Mutating a nanobody against a Heliobacteriaceae minor capsid protein

The target is a minor capsid protein from Heliobacteriaceae, possibly a single domain of it: MKVMDLIQYLCNRVEAVYFANRFPPTGPDDCVVVTIFGGGPPDRNIRRPSFQVMVRSKHPAQAEQKAGEFLDMLHQKRGFQIGSEQVILCNAQNSAPLYAGTDENGRSFYSVNFSILLEVD

The binder starts as this nanobody: QWQLVESGGGLVQAGGSLRLSCTASGFTFRLYHMGWYRQTAGNEREWVAFISFSGAKVYADSVKGRFTISRDNAKNTVYLQMNSLKPEDTAVYYCAAFPVSNPDLRHWGQGTPVTVSS

The target's site includes helical residues M4, I7, Q8 and C11, a strand from V17 to A20, and a loop from R22 to D30. Initially, binder F53 and S54 in CDR2 rest against the helix, while H33 in CDR1 and V100 in CDR3 hydrogen-bond to the strand's backbone. Further CDR and framework residues meet the loop. Numbering is sequential along each chain and follows no antibody scheme.

All structures and outcomes here are computed predictions, with nothing measured in a lab. Each mutant is built from, and compared with, the best design so far, called the reference.

1. R106→E leaves predicted binding about the same, so the reference stays. Both side chains hydrogen-bond to target T26, suggesting that this uncharged partner accepts either charge. Elsewhere, small gains and losses appear to balance.

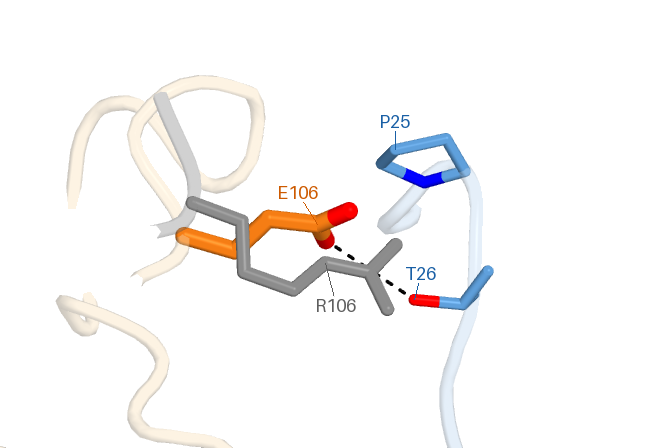
R106→E near target P25 and T26, with the old side chain gray, the new one orange and target residues blue. Each close-up shows one of several predicted models, with close polar atoms joined by dashes; the description keeps to bonds found in a majority of the models.

2. V58→F, V100→H and N102→Q together are predicted to weaken binding greatly. In the reference, V58 touches target P28, V100 meets target M4 and A20, and N102 has no stable contact. The mutant cannot be placed reliably. Larger rings may crowd the interface, but no single mutation can be blamed.

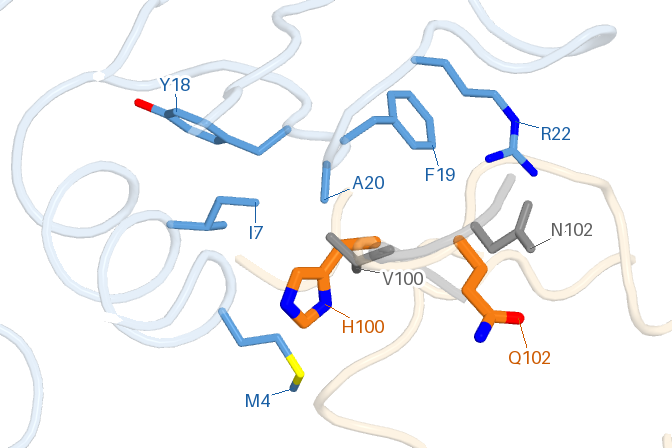
V100→H and N102→Q, with target M4, A20 and R22.

3. For H33→L, the predicted effect is strongly negative. Histidine lies against target F19 and hydrogen-bonds to the backbone of Y18. Leucine's side chain cannot form that bond, which may explain why no trustworthy binding arrangement emerges.

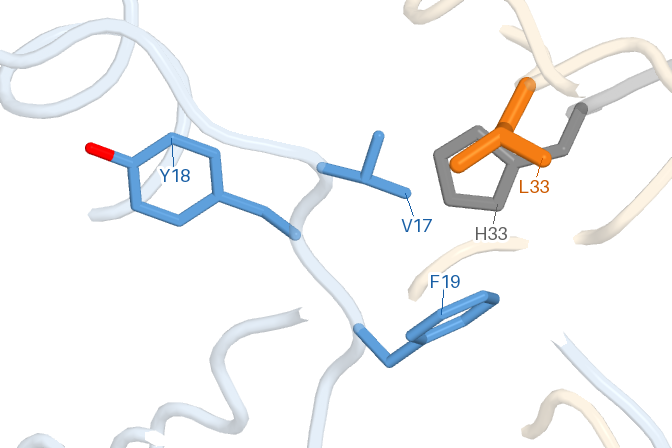
H33→L beside target V17, Y18 and F19.

4. F98→H is predicted to boost binding, and this mutant becomes the reference. Neither ring makes a consistent target contact from this CDR3 position, so the contacts do not explain the gain.

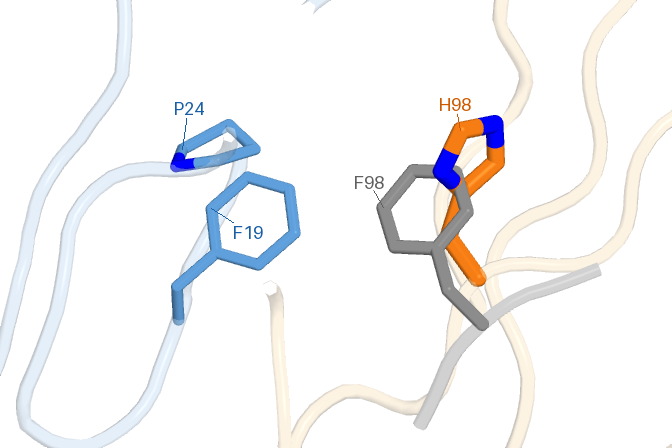
F98→H, with target F19 and P24.

5. V58→L, in CDR2, is predicted to diminish binding. Leucine keeps valine's contact with target P28 and also reaches V17. An added contact need not mean a better fit, and the longer side chain may sit awkwardly here.

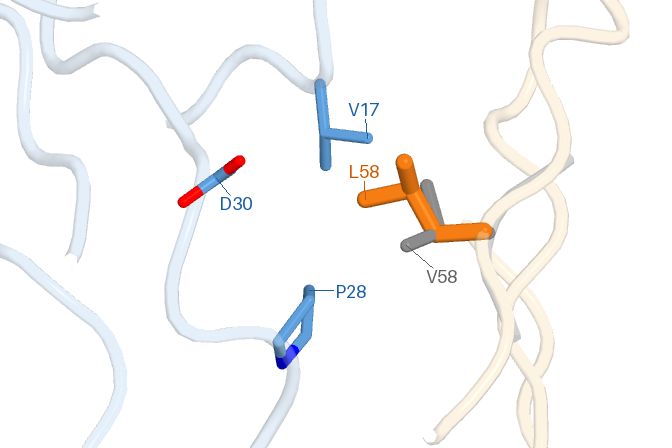
V58→L near target V17, P28 and D30.

6. Combining R30→S, S54→G and P103→A has a negative predicted effect. Position 30 makes no lasting contact either way. Glycine gives up serine's contact with target C11, while alanine keeps proline's contacts with target F19 and P24 but loses R22. This mutant cannot tell us which loss matters.

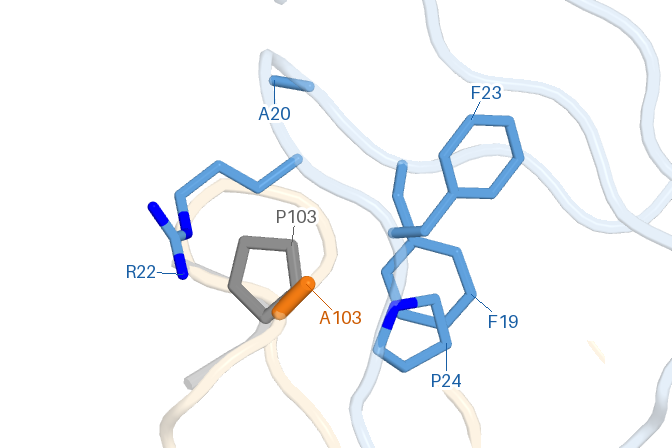
P103→A, with target F19, R22 and P24.

7. P99→N is predicted to strengthen binding greatly and is carried forward. Both residues only graze target F19, but binder framework residue Y37 now leans on target T26 and hydrogen-bonds to the backbone of G27. Removing proline's constraint may let CDR3 relax and the nanobody settle against the target loop.

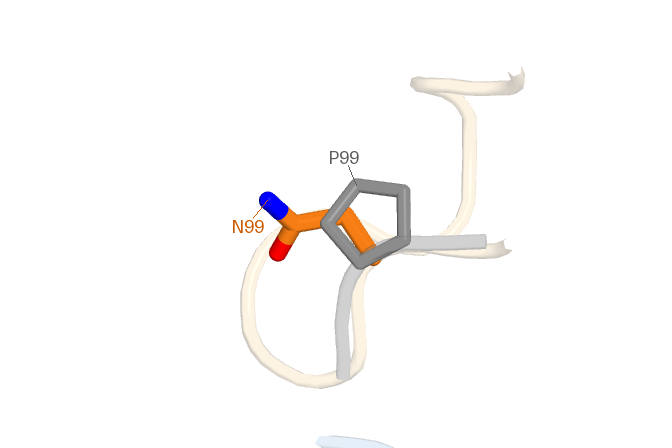
P99→N, with no target residue near enough to be drawn.

8. Restoring phenylalanine with H98→F is predicted to diminish binding sharply. In the current reference, histidine brushes target F19 and T26, whereas phenylalanine holds no stable contact. Binder Y37 loses its newly gained contacts, and A56 leaves target E15. The smaller, polar ring may help seat the surrounding interface, and H98 stays.

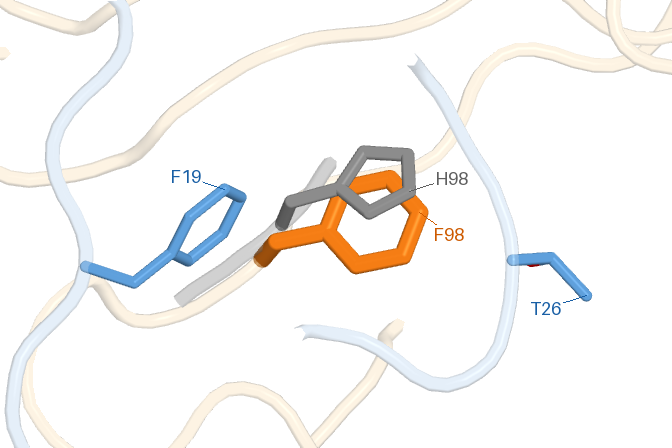
H98→F near target F19 and T26.

9. On its own, S54→G is predicted to weaken binding. The contact with target C11 disappears, and a new hydrogen bond from binder N102 to target R22 does not compensate. Losing the side chain, or loosening CDR2, could also account for mutant 6.

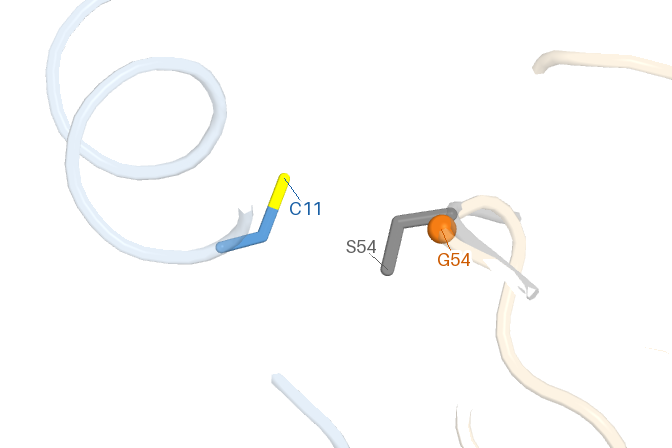
S54→G beside target C11.

10. The predicted effect of H33→A, V58→A and S101→R is strongly negative. A33 loses target V17 and the bond to Y18, and scarcely reaches F19. A58 still touches target P28, while R101 keeps target M4 and adds a backbone hydrogen bond to N21. Binder Y37 loses its bond to target G27. Given mutant 3, removing H33 is a likely cause, though it is not isolated here.

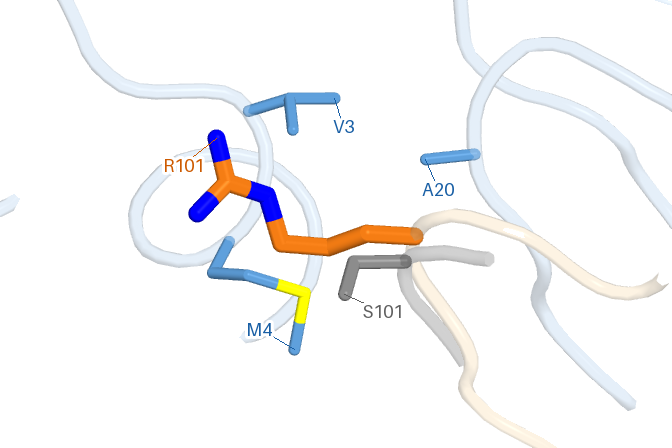
S101→R, with target V3, M4 and A20.

11. F50→Y, in CDR2, is predicted to weaken binding severely. Tyrosine retains target V17 and P28 but loses F19, and binder Y37 lets go of target T26 and G27. The added hydroxyl probably fits poorly among these nonpolar side chains and displaces the neighboring contacts.

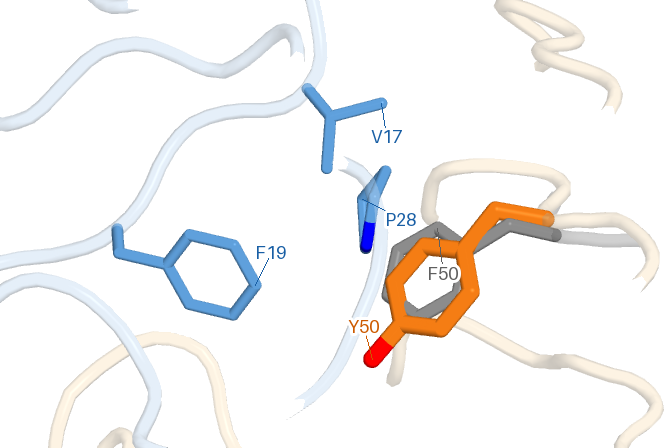
F50→Y among target V17, F19 and P28.

12. Together, V100→P, N102→D and R106→E are predicted to boost binding, and all three enter the reference. Proline preserves valine's contact with target M4 and its backbone bond with A20, perhaps while stiffening CDR3. D102 brings a negative charge into light contact with target R22, where asparagine had no steady partner. E106 keeps arginine's contacts with target P25 and T26 and adds a bond to the T26 backbone. Binder W47 gains a hydrogen bond to target D29, though Y37 loses one to T26. The credit belongs to the combination.

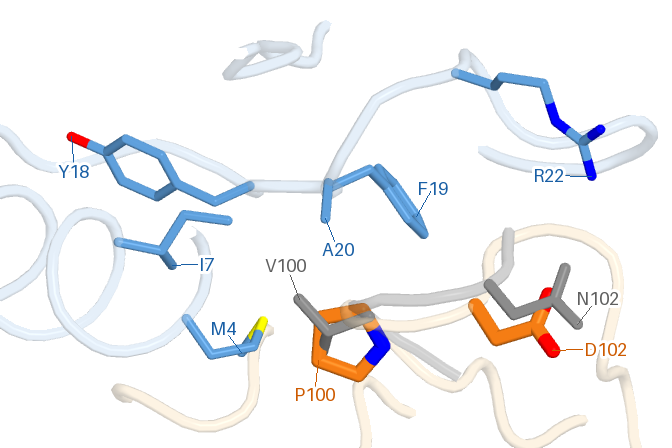
V100→P and N102→D, with target M4, A20 and R22.

13. With R30→S, S54→A and S101→E, the predicted effect is neutral, and the reference is unchanged. Position 30 still has no regular partner, A54 keeps target C11, and E101 keeps target M4. Unlike glycine, alanine retains a side-chain carbon, which may be all that position 54 needs.

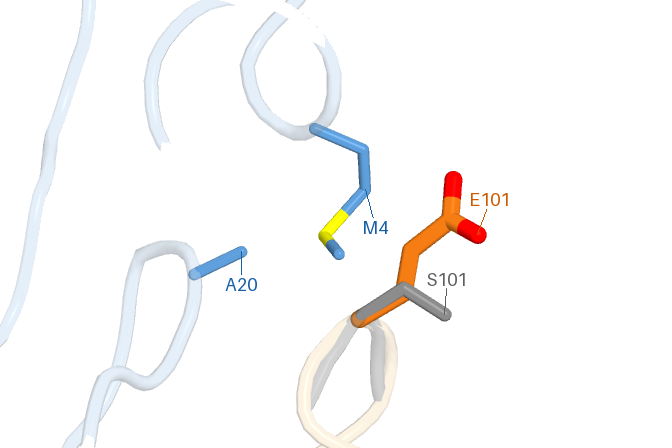
S101→E near target M4 and A20.

14. F53→L, P100→L and D104→Y are predicted to diminish binding greatly. L53 loses phenylalanine's contacts with target I7 and C11, while L100 preserves those with M4 and A20. Y104 rests on target R22 and P25 but cannot form aspartate's salt bridge with R22. Binder W47 also loses target D29. The lost helix packing and charge pair are both plausible causes.

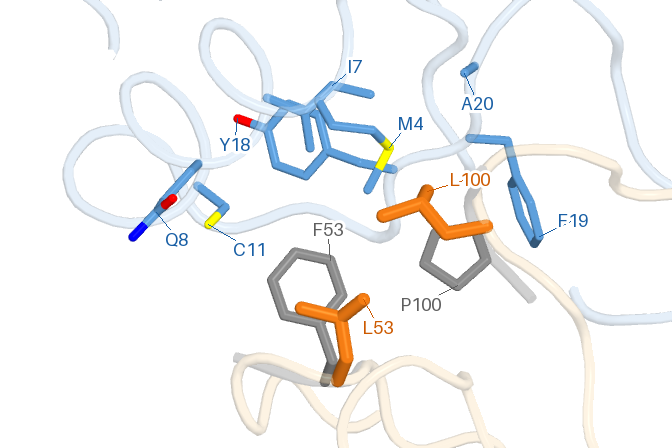
P100→L and F53→L, with target M4, I7, C11 and A20.

15. P103→A alone makes little predicted difference and is not kept. Alanine loses target F19 but still meets R22 and P24. The proline ring seems dispensable in this reference, which further implicates S54→G in mutant 6.

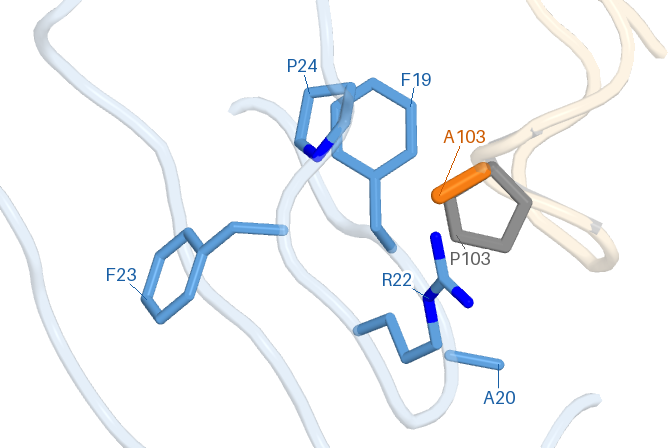
P103→A beside target F19, R22 and P24.

16. Predicted binding holds steady with S101→Q, so serine remains. Both residues touch target M4, as arginine and glutamate do, suggesting that this contact depends little on the side chain's far end.

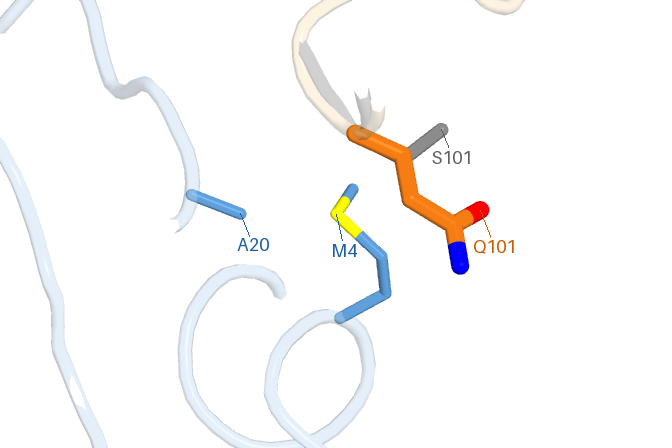
S101→Q, with target M4 and A20.

17. S54→A by itself has a neutral predicted effect and is not adopted. The contact with target C11 survives. Set beside the glycine result, this suggests that a small side chain matters here and serine's hydroxyl is optional.

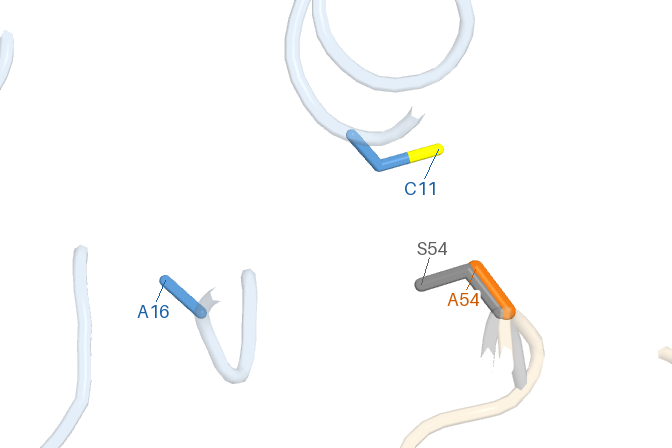
S54→A near target C11 and A16.

The best design is mutant 12, which carries F98→H, P99→N, V100→P, N102→D and R106→E, all in CDR3. Its interface is confidently modelled, and it is predicted to bind far better than the starting nanobody.

Its sequence is: QWQLVESGGGLVQAGGSLRLSCTASGFTFRLYHMGWYRQTAGNEREWVAFISFSGAKVYADSVKGRFTISRDNAKNTVYLQMNSLKPEDTAVYYCAAHNPSDPDLEHWGQGTPVTVSS

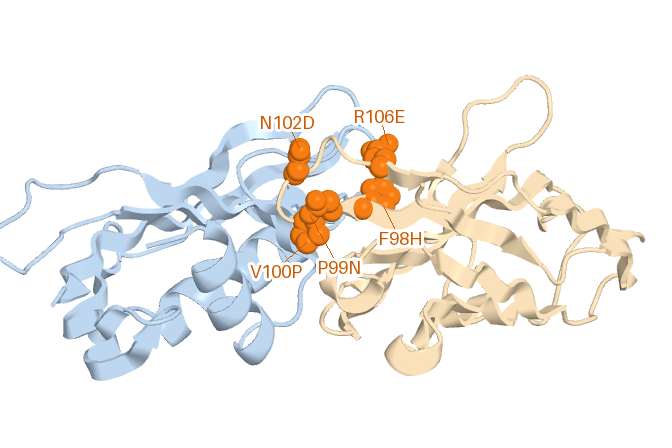
The final complex, with the target pale blue, the binder pale orange and side chains that differ from the start as orange spheres.

Along the target's strand, the predictions favor histidine at binder position 33, which combines ring packing with a bond to the Y18 backbone, and a backbone bond from position 100 to target A20. Against the helix, they favor a small side chain at 54, either serine or alanine. Beside target P28, they prefer phenylalanine at 50 and compact valine at 58, with framework Y37 and W47 holding the same loop.

Within CDR3, the predictions favor polar H98 and N99, apparently for indirect reasons, and P100, D102 and E106 as a set. Binder F53 on the helix and D104 opposite target R22 look worth keeping, although neither is tested alone. Positions 101 and 103 tolerate some variation.

The changes to avoid, by these predictions, are replacing H33, adding a hydroxyl at 50, using glycine at 54, enlarging 58 and returning to phenylalanine at 98.